User: Which surface of the target does this minibinder cover? The target is a DUF2508 domain-containing protein from Eubacteriales.

Target: MESVLKLLQRTDCAAEKKEVEKEKLLSEIKHISRMLAYNECWFQTECDSDLIDACIYQREELQARYRYLMGLAKQYGVSCAAF

Starting binder: QEAQLAKYRRFYLHVIRVVVRSSAVRREARRMVEELSLDQLVRAKAAFDELVQGGHVSDEAIVEFFRAAMRDPSEEELAEVVRELRRRQ

This is the structural model for those sequences.
């Protein structure tokens, strides 16, 4: 009886922890998507050539993070509604 | 209008730097960027943004863009550009 309860408890904890990690991953992806949307607004309004360059580099950095996070999401079998 | 053109040209050159490995093709694209209209550059940015953010951009749209951006590209060069863009998704 107690051995079975321990197994069930361990299984529940592991499944819950994995679900929490998936929720954190999805939240980070949504955060990066919002930052990319903000970066697009910056690109549309910016007129200074040095700041345009900065805007483009920030976009490149955000896109690299997005690709990494989307790769992790595929490993976990997580489906994301990208903005 | 001239500020917008410069801004989109800078974005176009960024795309070339990221996706084109051949230095000869990069140099040719830099020469030709001044011949692209603002409308062409705006559509190119939209296509690149959709590709990178997981959108549905056809291989034909990618080829059409780079055929206009590259002087007499071979079919092999166009195929390489498509593969490189898809690798970066």
């Amino acid at each position: 009886m107690e051995s079975v309860l321990k197994l069930l408890q361990r299984t529940d904890c592991a499944a819950e922890k994995k679900e929490v990690e998936k929720e954190k991953l999805l939240s980070e992806i949504k955060h990066i998507s919002r930052m990319l949307a903000y970066n697009e607004c910056w690109f549309q309004t910016e007129c200074d050539s040095d700041l345009i360059d900065a805007c483009i580099y920030q976009r490149e950095e955000l896109q690299a993070r997005y690709r990494y996070l989307m790769g992790l999401a595929k490993q976990y079998g997580v489906s994301c509604a990208a903005f | 209008q001239e500020a917008q053109l410069a801004k989109y040209r800078r974005f176009y050159l960024h795309v070339i730097r990221v996706v084109v490995r051949s230095s000869a093709v990069r140099r040719e694209a830099r020469r030709m960027v001044e011949e692209l209209s603002l409308d062409q550059l705006v559509r190119a940015k939209a296509a690149f943004d959709e590709l990178v953010q997981g959108g549905h951009v056809s291989d034909e749209a990618i080829v059409e863009f780079f055929r206009a951006a590259m002087r007499d590209p071979s079919e092999e060069e166009l195929a390489e550009v498509v593969r490189e863009l898809r690798r970066r998704q």

Model: It covers a mostly helical face, where the target's hydrophobic F43, I52 and I56 lie among the charged E40, D53, R59, E60 and R67. Binder helices 1 and 3 supply most of the contacts. All structures and changes in binding here are computed, with no measurement to confirm them. Each mutant is compared with the incumbent, the best design so far.

User: Binder Y8 packs on target F43 and hydrogen-bonds to Q44. What does Y8→K do?

Model: It underperforms in silico, with no reliable pose. Lysine probably cannot replace the flat ring against F43.

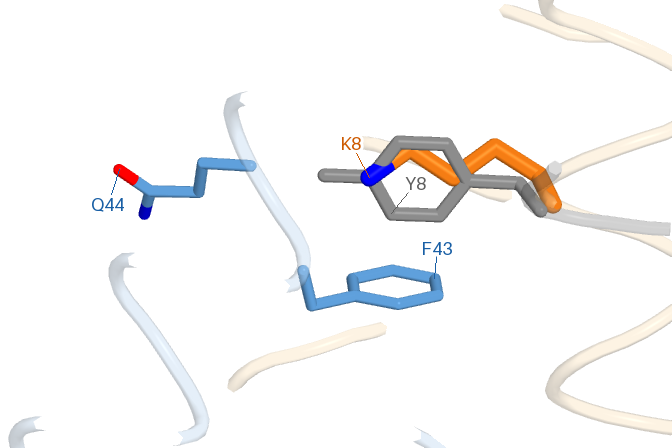
Y8→K near target F43 and Q44, with the old side chain gray, the new one orange and target residues blue. Here and below, any dashes link polar atoms that lie close in one sampled model; the text follows the consensus of the predictions, so the two can differ.

User: Binder K7 hydrogen-bonds to the backbone of target F43, Q44 and E46 and packs on F43 and I52. Binder R88 has a backbone hydrogen bond with target R67. What about K7→Q with R88→Q?

Model: The pair is predicted to be damaging, and the binder's placement becomes uncertain. Glutamine lacks lysine's charged tip, which suits backbone carbonyls, but either mutation could be responsible.

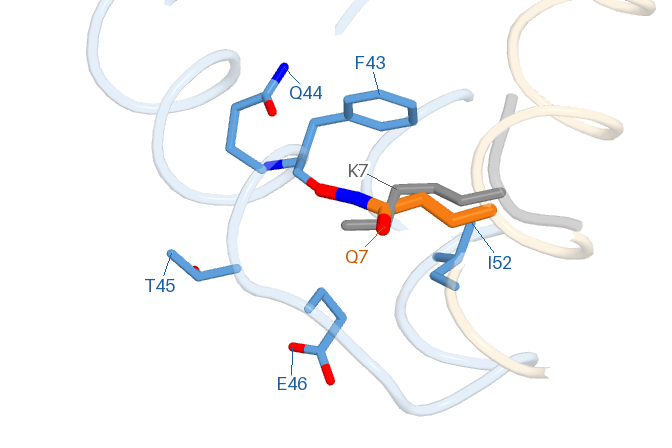
K7→Q beside target F43, Q44, E46 and I52.

User: And F11→V with D49→F? Binder F11 packs on target F43 and I56, while binder D49 forms a salt bridge with target R59, close to the like-charged E40.

Model: This mutant underperforms in silico and has no convincing pose. Valine may be too short to cover the hydrophobic patch, and phenylalanine cannot form the salt bridge. The two effects cannot be separated.

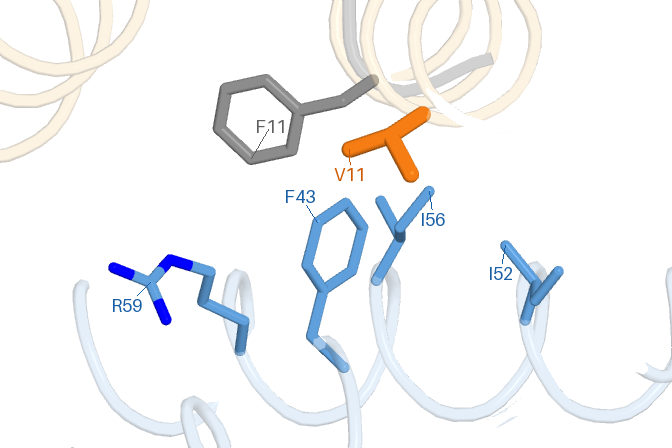
F11→V laid onto the earlier design's pose, near target F43, I56 and R59.

User: Binder Q53 only grazes target L36, R59, Q63 and Y66. Suppose Q53→V accompanies Y8→N, at the tyrosine touching target F43 and Q44.

Model: Together they are predicted to be damaging, leaving the docking unresolved. Losing the Y8 ring again is a plausible cause, though valine may contribute.

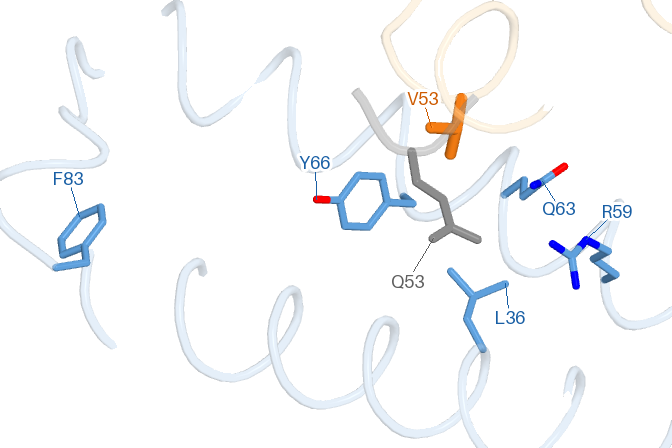
Q53→V near target L36, R59, Q63 and Y66.

User: Binder H14 packs on target I56 and E60. Binder K45 pairs with target E40 and packs on F43, near the positive R59. How do H14→F and K45→R fare?

Model: They underperform in silico, and no dependable complex emerges. Phenylalanine removes polar atoms beside an acid, and arginine brings a bulkier cation near target R59. Either might matter.

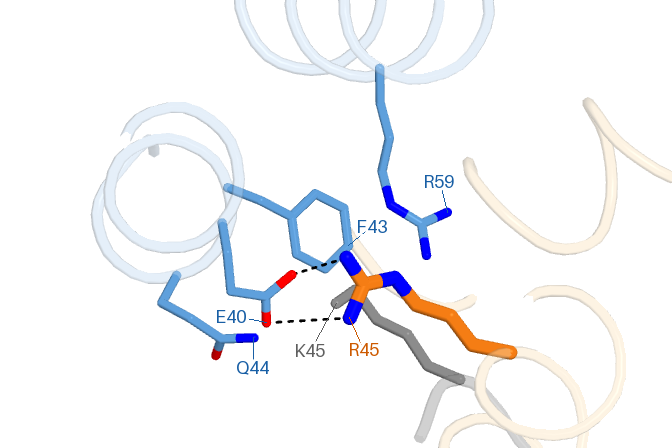
K45→R among target E40, F43, Q44 and R59.

User: Binder R10 forms a salt bridge with target D53. What if R10→E joins K7→S, at the lysine that binds the target backbone?

Model: The combination is predicted to be damaging, with no trustworthy pose. Glutamate would face another acid, and serine is probably too short to reach the backbone.

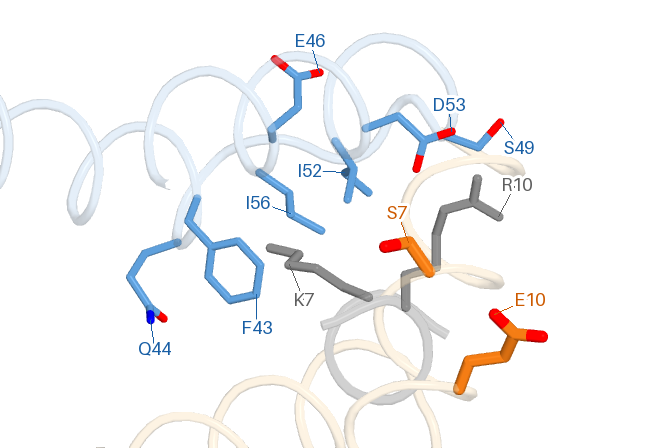
K7→S and R10→E laid onto the earlier design's pose, near target F43, E46, I52 and D53.

User: What about K7→T alone, replacing the side chain that meets target F43, Q44, E46 and I52?

Model: It underperforms in silico, and the binder finds no settled position. This isolates K7, suggesting that its reach and charged tip help anchor helix 1.

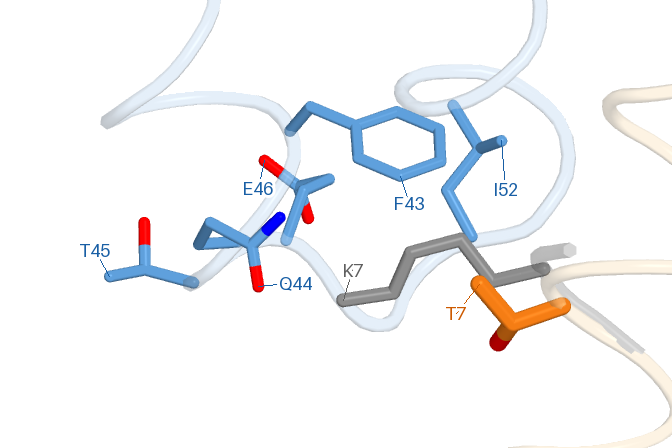
K7→T laid onto the earlier design's pose, near target F43, Q44, E46 and I52.

User: What does F11→R do to the binder's packing on target F43 and I56?

Model: It is predicted to be tolerated, leaving the incumbent in place. Arginine still packs on both, adds packing on target R59 and forms a salt bridge with E40. Repulsion from R59 and the loss of binder K45's packing on F43 may offset those gains.

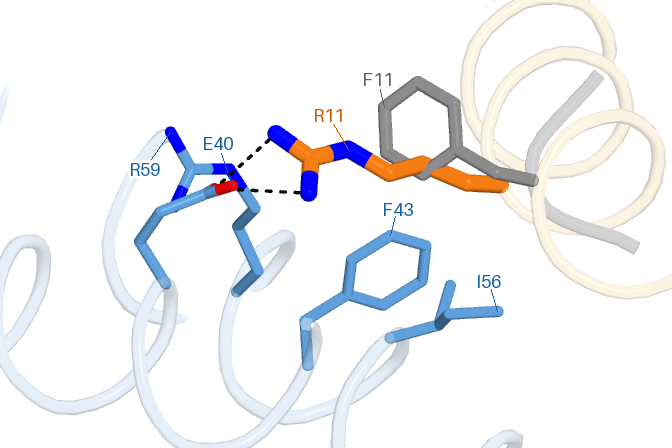
F11→R among target E40, F43, I56 and R59.

User: And H14→Y, at the binder ring resting on target I56 and E60?

Model: It performs about level in silico, so the incumbent stays. Tyrosine keeps both contacts, suggesting that another ring with a polar group can serve here.

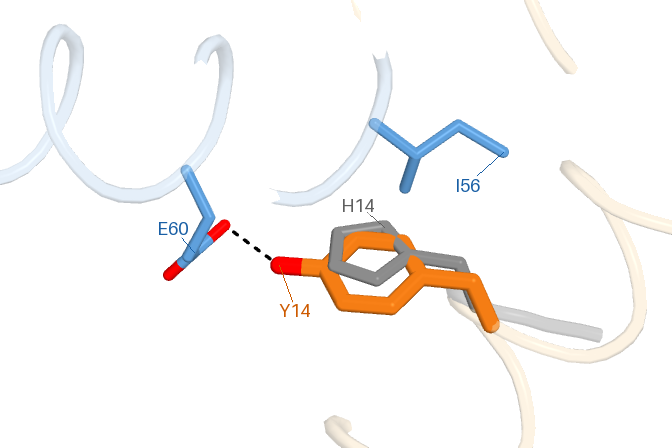
H14→Y beside target I56 and E60.

User: Binder E50, in helix 3, has no steady contact with the target. What happens with E50→Y?

Model: It outperforms the starting design by a large margin in silico and becomes the incumbent. Tyrosine makes no steady target contact either. Elsewhere, binder F11 gains packing on target R59, and binder V52 loses its packing on Q63. Those shifts hardly explain the gain, which might arise within the binder itself.

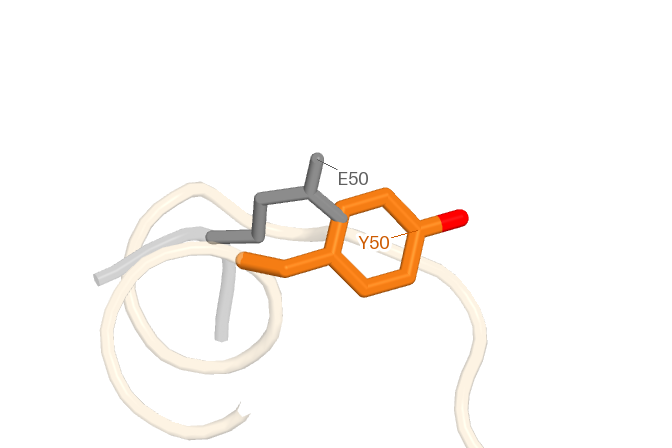
E50→Y, with no target residue close enough to be drawn.

User: With Y50 carried forward, binder R10 packs on target I52 and pairs with D53. What about R10→N?

Model: That is predicted to be severely damaging, and no credible pose remains. Short, neutral asparagine cannot form the salt bridge and offers less surface for packing, both likely costs.

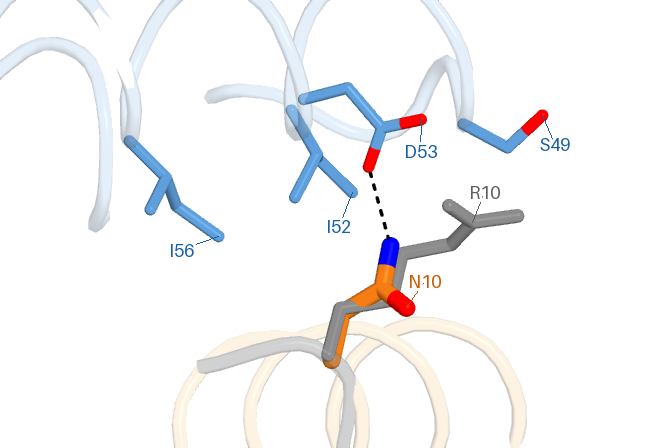
R10→N near target S49, I52, D53 and I56.

User: Binder V52 just brushes target R59 and Q63, while K7 still holds the backbone of target F43, Q44 and E46. How does K7→L with V52→Q do?

Model: It underperforms heavily in silico. Binder Q52 hydrogen-bonds to target R59 and E60 and has a backbone bond with R67, but binder H14 and R88 lose their contacts with E60. Binder L7 keeps the packing on target F43 and I52 without the hydrogen bonds, hinting that packing alone is insufficient there.

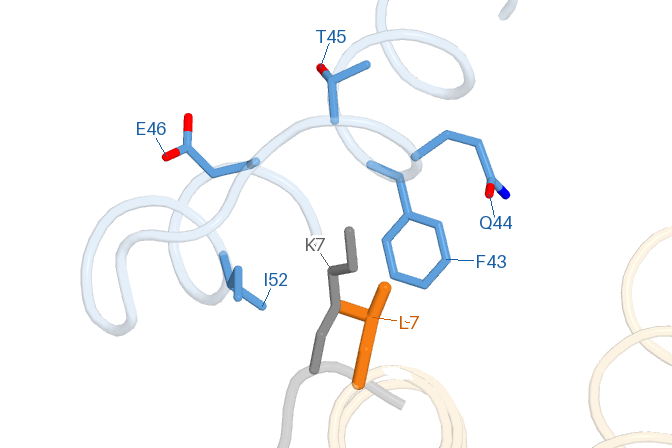
K7→L beside target F43, Q44, E46 and I52.

User: Take K7→T with K45→L, changing the binder lysines that meet the target's backbone and its E40, respectively, and that both pack on F43.

Model: The predicted damage is large, and the pose is unreliable. Leucine cannot pair with target E40, but K7→T is already unfavorable alone in the starting design, so the share due to K45→L is unclear.

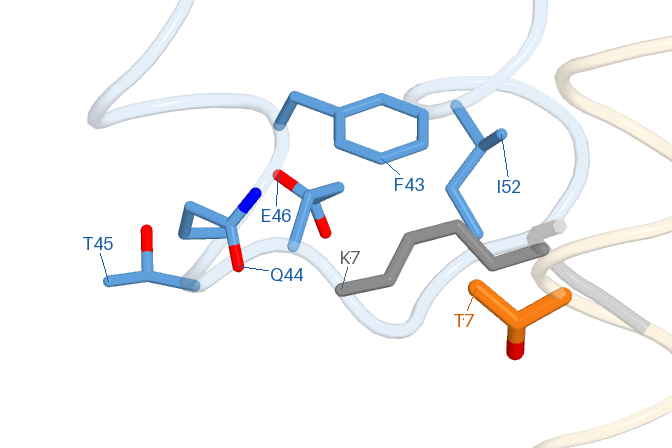
K7→T laid onto the earlier design's pose, near target F43, Q44, E46 and I52.

User: What about V19→H with V52→L? Binder V19 has no steady target contact, and V52 lies only lightly against target R59 and Q63.

Model: The pair is predicted to be advantageous and becomes the incumbent. Binder H19 hydrogen-bonds to target E60, while L52 packs on Q63 and makes a backbone hydrogen bond with R67. Binder H14 gains packing on target Y57, and binder Q53 on Q63 and Y66, though binder R88 loses its salt bridge with E60. The larger side chains probably extend the interface, but neither earns the credit alone.

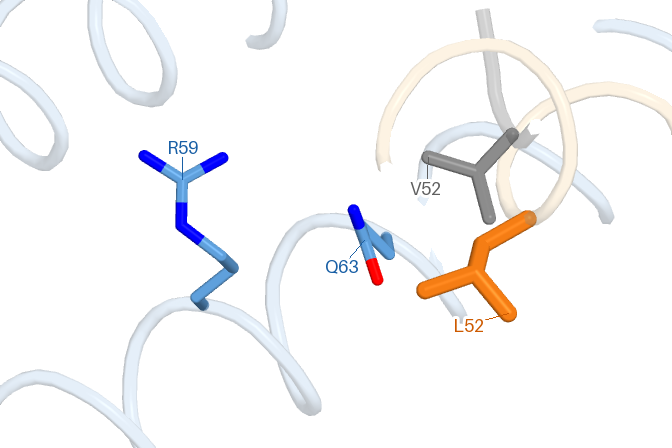
V52→L near target R59 and Q63.

User: Binder R10 now packs on target D53 and I56 and keeps its salt bridge, while binder Y50 has no steady partner. What do R10→L and Y50→R do?

Model: They underperform in silico. Binder L10 retains only the packing on target I56, and R50 makes no lasting contact. Losing the salt bridge fits the other mutants at position 10, but removing the favorable tyrosine may also count.

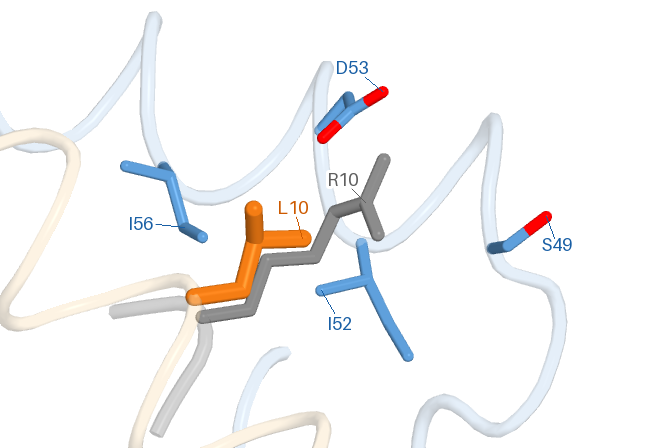
R10→L near target S49, I52, D53 and I56.

User: Binder Q53 packs on target Q63 and Y66. What if Q53→H comes with K7→A, at the backbone-binding lysine?

Model: This mutant is predicted to be highly damaging. Binder H53 keeps its packing, adds target F83 and hydrogen-bonds to Q63. Binder A7 still touches target F43 and I52, but the three backbone bonds vanish, as does binder L52's bond with R67. Given the other K7 mutants, alanine is the likelier culprit.

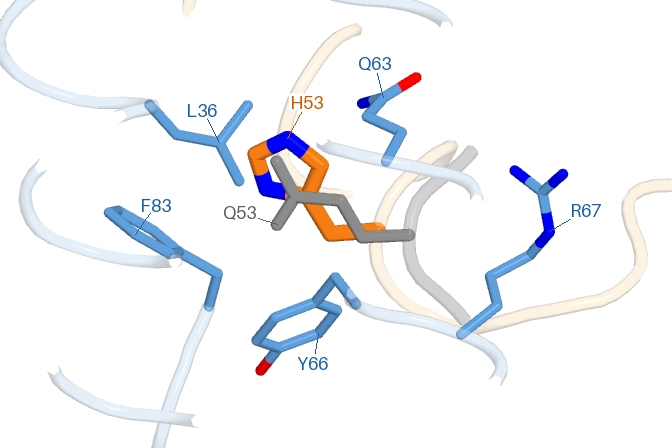
Q53→H among target Q63, Y66, R67 and F83.

User: And Q53→E alone, at that same binder contact with target Q63 and Y66?

Model: It is predicted to be neutral, and the incumbent is unchanged. Glutamate packs on Y66 but no longer on Q63, so that contact appears dispensable for this position.

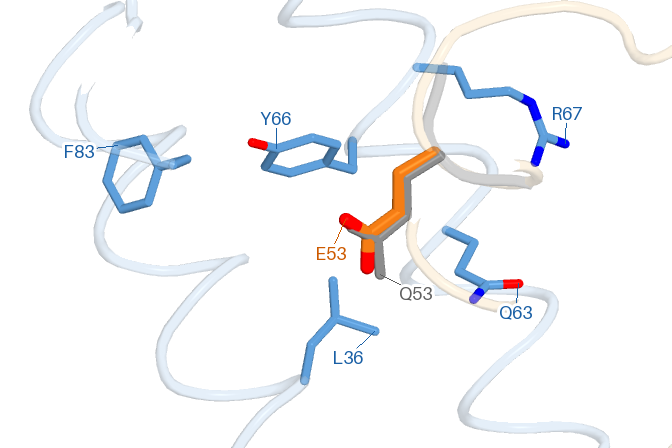
Q53→E near target Q63, Y66 and R67.

User: Binder F11 packs on target F43, I56 and R59, and binder R43 has no steady target contact. How do F11→Y and R43→A fare?

Model: They outperform the incumbent in silico and are carried forward. Binder Y11 keeps all three contacts, A43 has no steady partner, and H19 gains packing on target E60. Tyrosine may suit a hydrophobic patch with a charged rim, and alanine may favor the helix, but the contacts do not reveal which matters.

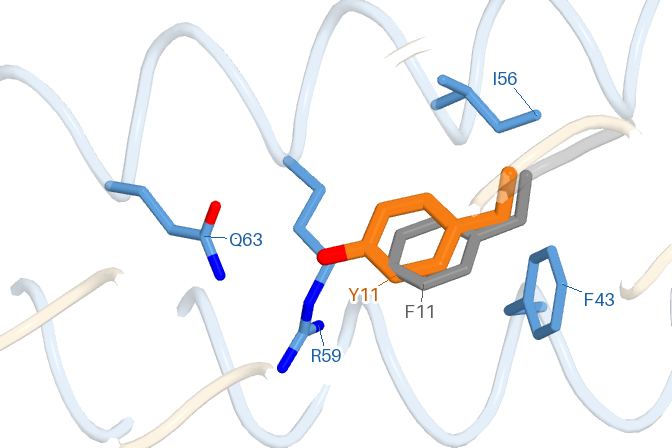
F11→Y among target F43, I56, R59 and Q63.

User: Which design is best overall, and what does this target want from a binder?

Model: The best carries F11→Y, V19→H, R43→A, E50→Y and V52→L. It far outperforms the start in silico, with a confidently predicted interface.

Final binder: QEAQLAKYRRYYLHVIRVHVRSSAVRREARRMVEELSLDQLVAAKAAFDYLLQGGHVSDEAIVEFFRAAMRDPSEEELAEVVRELRRRQ

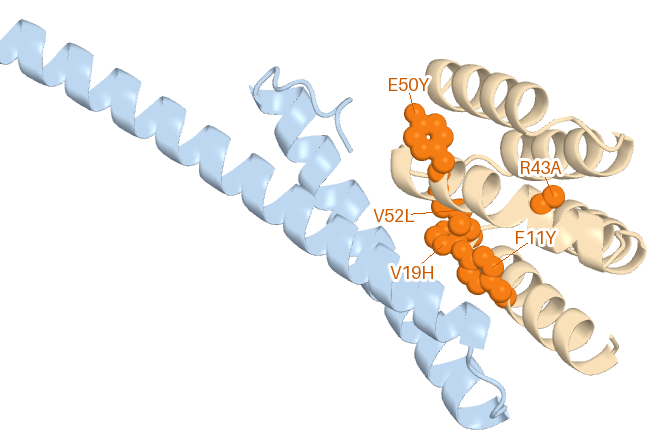
The whole final complex, with the target pale blue, the binder pale orange and side chains that differ from the start as orange spheres.

The predictions favor two positive anchors on binder helix 1: K7 against the backbone of target F43, Q44 and E46, and R10 against target D53. They also favor an aromatic ring at binder position 8 on target F43, and a large side chain at 11 across F43 and I56. Polar rings at binder positions 14 and 19 suit target E60.

On helix 3, the favored design keeps binder K45 and D49 paired with target E40 and R59, though neither is tested alone. Binder L52 covers target Q63, and position 53 accepts glutamine or glutamate against target Y66. Tyrosine at binder position 50 is favored despite making no steady contact.

The predictions argue against shortening or neutralizing binder K7 or R10, placing an acid opposite target D53, or removing the Y8 ring. New contacts elsewhere do not make up for replacing K7 in any of these mutants.